# A nanobody on the helical face of TusA

The surface this nanobody covers on TusA, a sulfurtransferase from Ferrimonas, is made of two helical stretches and the loops leading into them. Nonpolar side chains lie in the middle, with charged and polar ones around them.

Target sequence: MLPLDLTMHRCPLAFVKAKQALRSLAPGQQLVMMLSDPGAVQDVPKYAQKQGFETTVTRLDGTRVLVQLRAPDR

Starting nanobody (VHH): QVQLQESGGGSVQAGGSLTLSCAASGYTLRPYYTGWFRQAPGKENEGVAAINIDDGRTTYADSVKGRFTISRDNAKDTVYLRMNSLKPEDTAIYYCASLLYDEEEDDFHLYWGQGTQVTVSS

Structure prediction before any mutation:
């Protein structure tokens, strides 16, 4: 899967774009996002975890973060 | 139905100040985020500032840090953007956007205001 680049967006819009992508995933499907908005970097992984996604966060540099996600099986 | 009303725009000279307001009405959903965006003619839409309503966290674009302050008044369902030390490059239409949580759907809905013009003359 190609990484979804959301670094051009700030919250609340960045959060909405991330949520839309998460909601589009089939069970067990993976997604990698790139975020830079400080609010999104904090809140998107928390939201994904609450929704049952397996979530891994990797900081690329001072502003950009990769969030790897796997949708729950059920 | 949800409505966002911006106010406080206008014309000021460089170095001046303005405070924008974003008043929400007509909704029963819980606010989660409110942010300010701006668009100048011929330029891309730019996120300026945002506040997380749950915990009060704020974020700012680098171009406005130290000059702009976002805040909220929960009793009035209103979010403010205090803009100090205004520059001609701050001239734009400013839009508020509010992200509301629908507990029944476990989903978020984004609403936009109609915009308010800010003009900063040199």
């Amino acid at each position: 899967m190609l990484p979804l680049d959301l670094t051009m967006h700030r919250c609340p819009l960045a959060f909405v774009k991330a949520k839309q992508a998460l909601r589009s995933l089939a069970p067990g499907q993976q997604l990698v996002m790139m975020l830079s908005d400080p609010g999104a970097v904090q809140d998107v992984p928390k939201y994904a975890q609450k929704q049952g996604f397996e979530t891994t966060v990797t900081r690329l540099d001072g502003t950009r973060v990769l969030v790897q996600l796997r949708a729950p099986d059920r | 139905q949800v409505q966002l009303q911006e106010s406080g725009g206008g014309s000021v000279q460089a170095g001046g100040s303005l405070t924008l307001s974003c008043a929400a009405s007509g909704y029963t959903l819980r606010p989660y985020y409110t942010g300010w965006f701006r668009q100048a003619p011929g330029k891309e839409n730019e996120g300026v500032a945002a506040i997380n309503i749950d915990d009060g966290r704020t974020t700012y674009a680098d171009s406005v840090k130290g000059r702009f302050t976002i805040s909220r008044d929960n009793a009035k369902d209103t979010v403010y953007l205090r803009m100090n030390s205004l520059k001609p490059e701050d001239t734009a239409i400013y839009y508020c956007a509010s992200l509301l949580y629908d507990e029944e759907e476990d989903d978020f809905h984004l609403y936009w205001g109609q915009g308010t013009q800010v003009t900063v003359s040199s």

Positions are counted sequentially along each chain, not by an antibody numbering scheme. All structures and binding outcomes here are a model's predictions, not laboratory measurements. Each variant is built from and compared with the parent sequence, meaning the strongest design up to that point.

## The flanks of the site and the CDR1 and CDR2 loops

The first variant combines R57->A in CDR2 with F108->K in CDR3, and by the model it is far less likely to bind. In the parent, R57 forms a salt bridge with target D43 and a hydrogen bond with Q42, while F108 nestles against target F15, K19 and Y47. Alanine can make neither polar bond, and lysine brings positive charge toward K19. The variant has no reliable docked structure, and either mutation could be responsible.

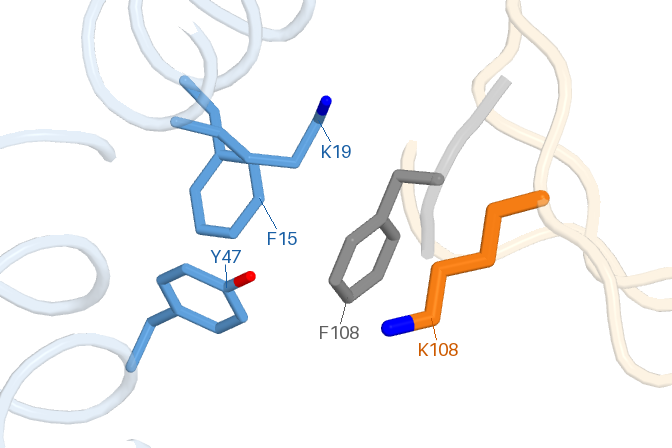
F108->K overlaid on the parent's pose by target F15, K19 and Y47, with the old side chain gray, the new one orange and target residues blue. Throughout, dashed lines are the polar contacts of just the one model drawn; a bond that most other predictions lack is treated as absent in the text.

D54->I with D55->G, both in CDR2, underperforms in silico. Neither position holds a lasting contact with TusA before or after, so the contacts leave this unexplained. Losing the negative charges or loosening the loop with glycine might play a part.

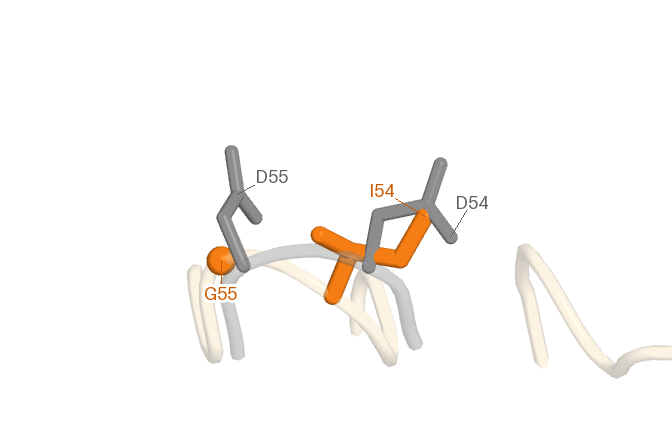
D54->I and D55->G, with no target residue close enough to draw.

Pairing Y32->L in CDR1 with T59->I in CDR2 makes binding much less likely in the model. The parent's Y32 rests against target F15, and T59 against target P38. Leucine gives up an aromatic pairing and isoleucine replaces a hydroxyl with nonpolar bulk, but the resulting complex is too uncertain to show which matters.

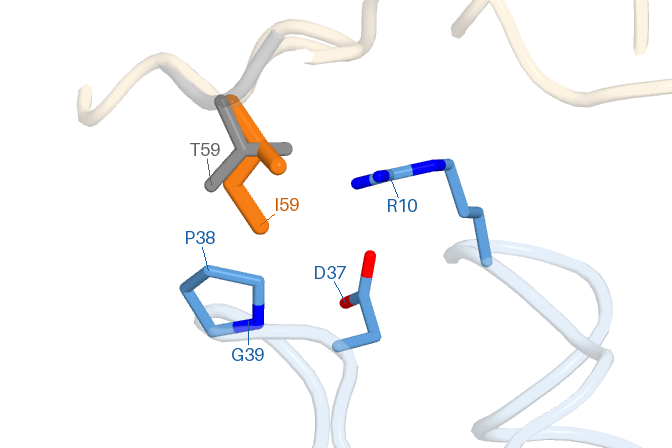
T59->I on the parent's pose, near target R10, D37, P38 and G39.

T34->S in CDR1 together with I53->L in CDR2 outperforms the parent in silico. Position 34 only grazes target P12 with either side chain, and position 53 has no persistent target contact. These conservative changes may help the loops settle, though the contacts show no cause and neither is tested alone. Both are carried into the new parent sequence.

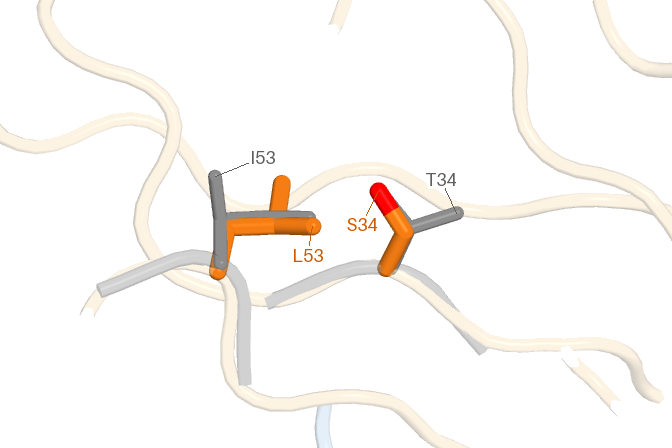
T34->S and I53->L, with no target residue within drawing range.

## Aromatic and charged contacts along the helices

With F108->W alone, the model finds the nanobody far less likely to bind and cannot place it with confidence. Tryptophan keeps the aromatic character of this CDR3 residue but adds a second ring. The space among target F15, K19 and Y47 seems to suit the size and shape of phenylalanine.

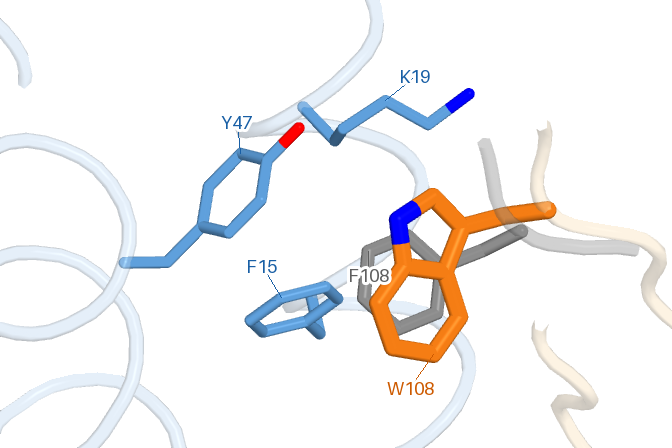
F108->W superimposed on the parent's pose, with target F15, K19 and Y47.

A variant carrying Y33->F in CDR1 and R57->Y in CDR2 underperforms badly in silico. The parent's Y33 lies against target C11, P12 and D43, and both it and R57 make polar bonds to D43. Removing the hydroxyl of one and the charge of the other plausibly leaves that aspartate short of partners. No dependable pose remains to check this.

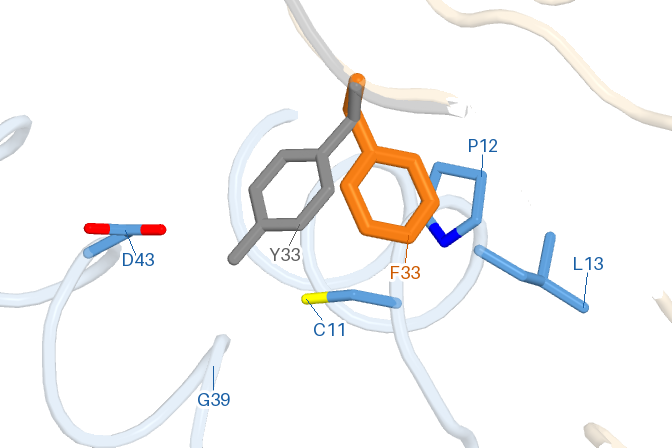
Y33->F on the parent's pose, among target C11, P12, L13, G39 and D43.

The CDR3 mutation D107->K sharply lowers the modelled likelihood of binding. The aspartate forms salt bridges with target K19 and R23 and also leans on R23. Lysine would face these basic residues with a like charge, so repulsion is a natural explanation for the loss of a well-defined complex.

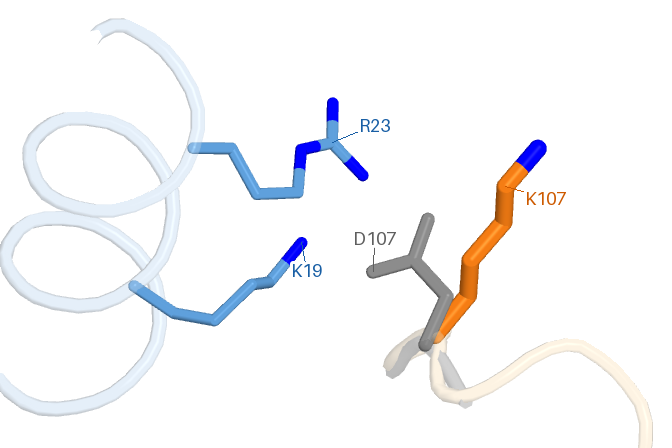
D107->K placed in the parent's pose, opposite target K19 and R23.

Y32->A underperforms by a wide margin in silico, and its docking is unresolved. A methyl group is unlikely to reach target F15 as the tyrosine ring does. This single change suggests that the ring matters, either for that contact or for supporting CDR1.

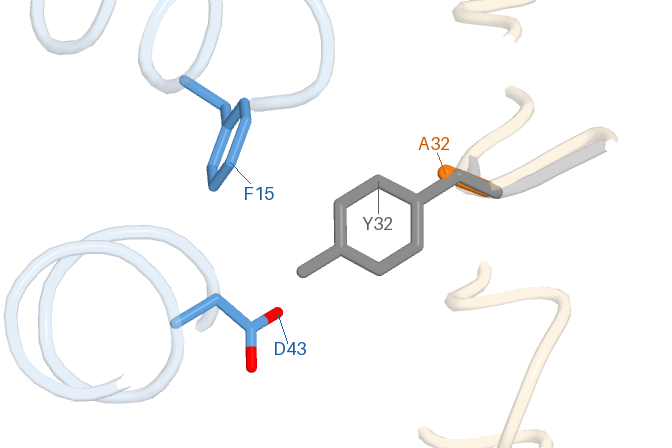
Y32->A overlaid on the parent's pose, with target F15 and D43.

## Around target P12 and F15, and out along CDR3

By the model, G35->Y in CDR1 is much less likely to bind. The parent's glycine just brushes target P12, and the variant finds no convincing position on TusA. A light contact need not mean spare room: a ring here would probably collide with the target or with neighboring nanobody residues.

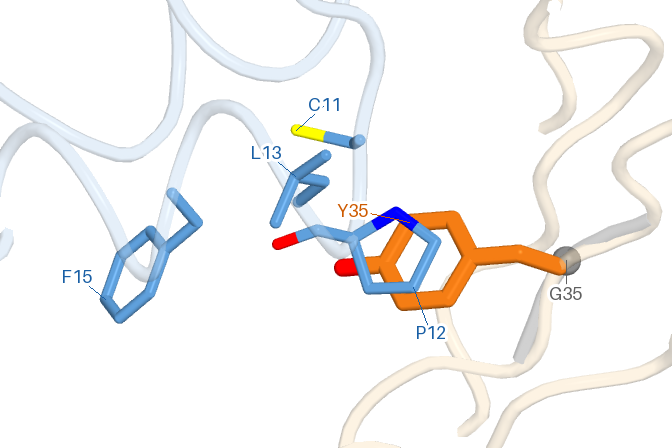
G35->Y on the parent's pose, beside target C11, P12, L13 and F15.

E105->T in CDR3 underperforms its parent in silico. Neither glutamate nor threonine consistently touches the target, so no lost contact accounts for it. The acidic stretch of CDR3 may benefit from a longer-range attraction to target K19 and R23, but that is conjecture.

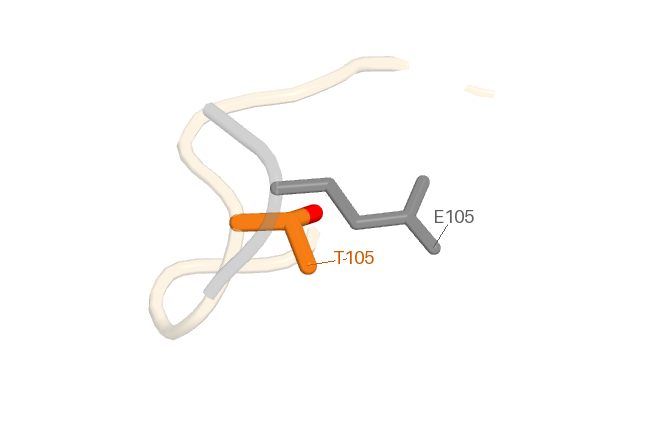
E105->T, with no target residue near enough to show.

Next comes Y32->V, which the model rates far less likely to bind, leaving its placement in doubt. Valine offers more nonpolar surface than alanine, but it is short and branched. Like alanine and leucine, it lacks the broad, flat face that the nanobody's tyrosine presents to target F15.

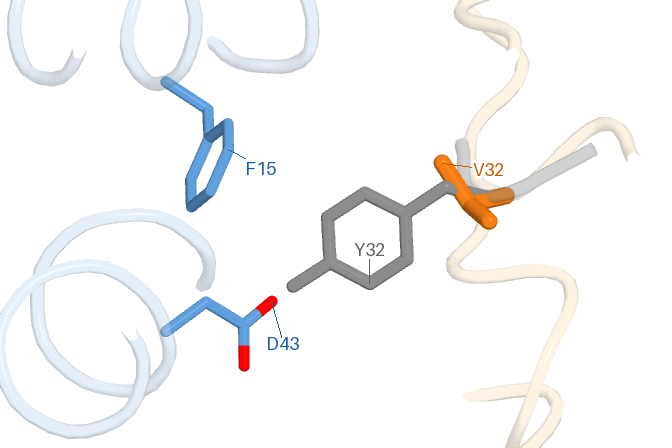
Y32->V, shown with target F15 and D43.

S34->F in CDR1 underperforms heavily in silico and yields no trustworthy complex. Serine makes only glancing contact with target P12, as threonine did before it. Since both small residues allow docking, the large ring may be crowding the nanobody's own structure and shifting its neighbors.

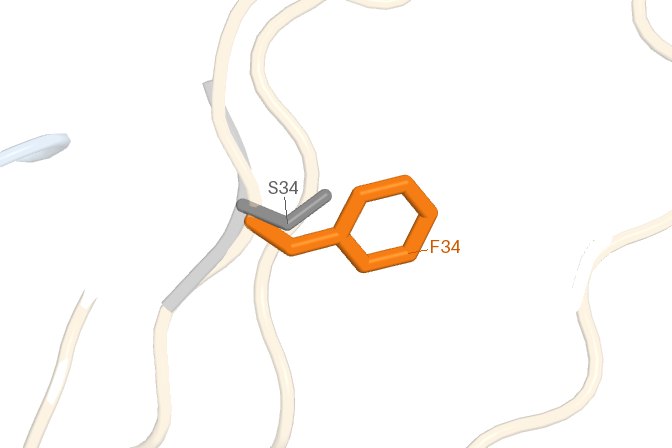
S34->F, with no target residue close enough to appear.

## Target Q42 and D43, and the nonpolar center

R57->N leaves the nanobody much less likely to bind, according to the model, with no settled pose. Asparagine can still form hydrogen bonds, but it is neutral and much shorter, so it cannot reproduce the salt bridge to target D43 and may not reach Q42. The arginine does sit near the like charge of target K46, yet its favorable contacts appear to outweigh that cost.

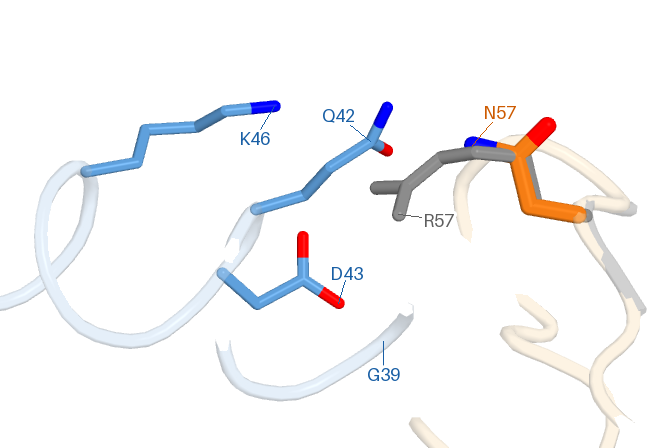
R57->N laid over the parent's pose, with target G39, Q42, D43 and K46.

L99->V in CDR3 outperforms the parent in silico. Leucine touches target P12, F15 and V16, whereas the shorter valine keeps P12 and V16 and lets go of F15. Elsewhere, the nanobody's framework residue Y60 gains a backbone hydrogen bond to target R10. Its F108 gains one to target K19, and its D107 now presses against K19 as well, while its L110 loses contact with target P12.

A smaller side chain in the center may let the surrounding surfaces fit together more closely. V99 joins S34 and L53 in the parent sequence.

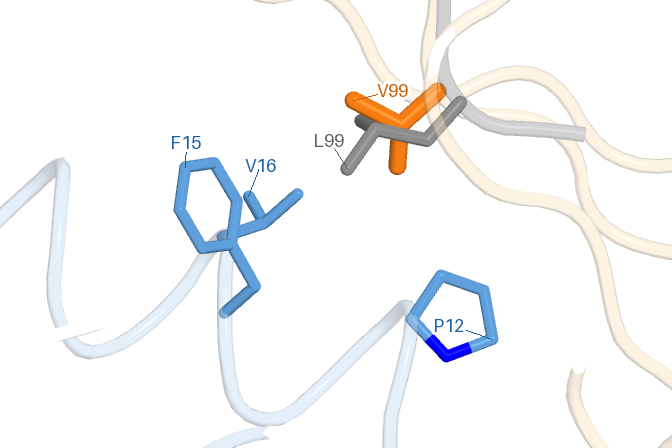
L99->V beside target P12, F15 and V16.

Combining Y32->W with F108->W makes the nanobody far less likely to bind in the model, and its orientation becomes uncertain. Both original rings lie against target F15, and F108 also meets Y47 and K19, so larger rings could overfill this region. F108->W is already costly alone, which leaves the effect of tryptophan at position 32 unknown.

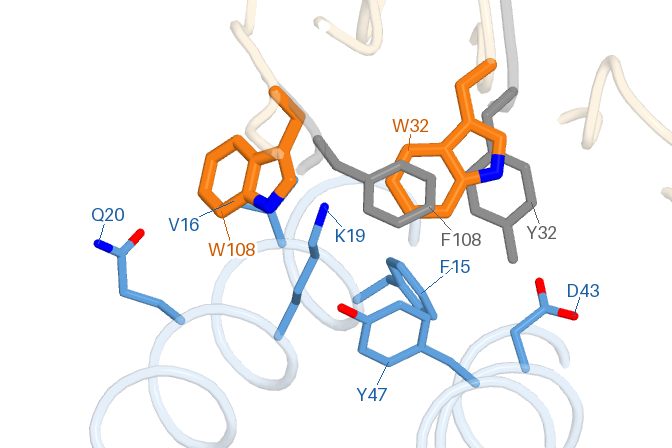
Y32->W and F108->W, with target F15, V16, K19, Q20, D43 and Y47.

In silico, R57->G greatly underperforms and gives no credible docking. Glycine removes the whole side chain that engages target Q42 and D43, and may also make CDR2 more flexible. Every replacement tried here lacks arginine's positive charge and long reach, which points to those features as the important ones.

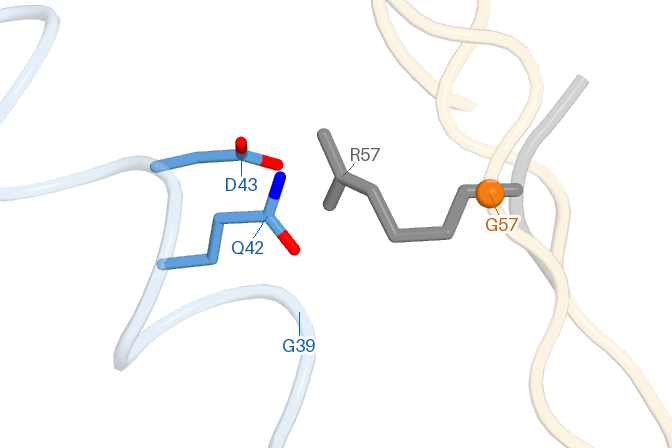
R57->G, with target G39, Q42 and D43.

## The region around target C11

The model judges G35->L much less likely to bind and cannot resolve how it docks. Leucine might seem a good partner for nonpolar target P12, which the nanobody's glycine only skims. However, it fares as tyrosine does, suggesting that this spot has little room for a bulky side chain of either shape.

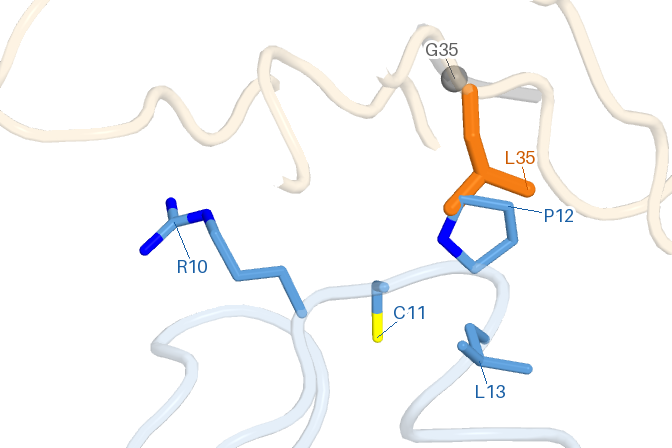
G35->L on the parent's pose, near target R10, C11, P12 and L13.

Y33->T with A50->Y underperforms severely in silico. In the parent, Y33 and the small CDR2 residue A50 both touch target C11. Threonine probably cannot span C11, P12 and D43 as tyrosine does, and a new ring at position 50 may clash instead of filling the gap. Without a reliable structure, the two effects cannot be separated.

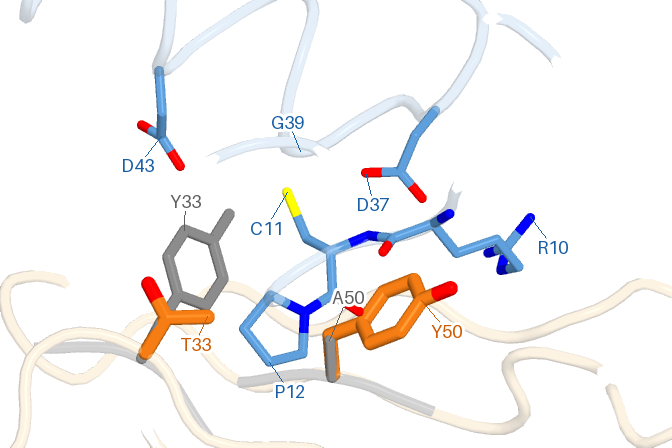
Y33->T and A50->Y overlaid on the parent's pose, with target R10, C11, P12, D37, G39 and D43.

Y33->F alongside T59->V is far less likely to bind, by the model, and has no clear binding mode. Each mutation removes a hydroxyl while roughly preserving shape. The one on Y33 hydrogen-bonds to target D43, whereas T59 in this parent only brushes target R10, D37, P38 and G39. That makes Y33 the likelier cause, although neither position is ever mutated alone.

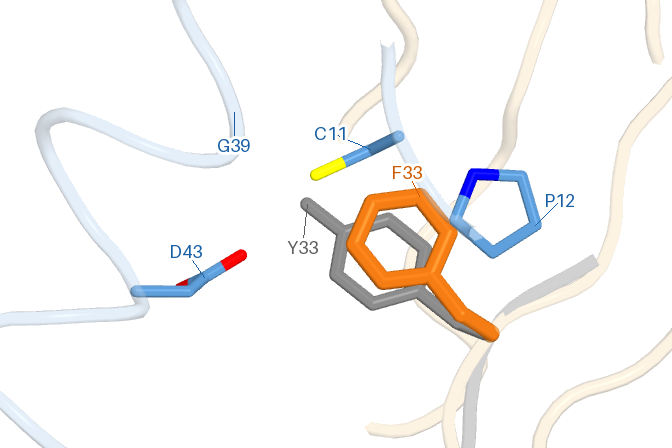
Y33->F on the parent's pose, with target C11, P12, G39 and D43.

## The whole interface

The best design carries T34->S, I53->L and L99->V. The model places it confidently on TusA and finds it far more likely to bind than the starting nanobody.

Final sequence: QVQLQESGGGSVQAGGSLTLSCAASGYTLRPYYSGWFRQAPGKENEGVAAINLDDGRTTYADSVKGRFTISRDNAKDTVYLRMNSLKPEDTAIYYCASVLYDEEEDDFHLYWGQGTQVTVSS

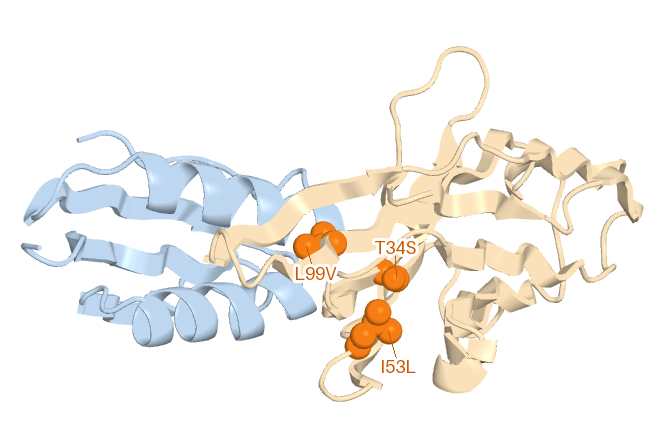
The final complex, with TusA pale blue, the nanobody pale orange and the side chains that differ from the start as orange spheres.

In the center, the predictions favor nonpolar side chains of closely matched size. The nanobody's V99 covers target P12 and V16, supported by L110 on V16, framework F37 on P12 and L13, and A50 on C11. Target F15 is best served by aromatic rings, with tyrosine at nanobody position 32 and phenylalanine at 108.

Around that center, they favor complementary charges and hydrogen bonds. Target D43 is met by the nanobody's R57, Y33 and N52, making a long, positive side chain at 57 and probably a hydroxyl-bearing ring at 33 worth keeping. Target K19 and R23 call for an acidic residue at 107, with backbone hydrogen bonds from the nanobody's F108 and D106 adding support.

The predictions argue against bulky residues at nanobody positions 34 and 35, small aliphatic ones at 32, tryptophan at 108, a neutral residue at 57 and a positive one at 107. Even replacing acidic residues with no lasting target contact, at 105 or at 54 and 55 together, is disfavored. The modelled gains on this surface come from modest changes in size and branching that leave the charged and aromatic contacts in place.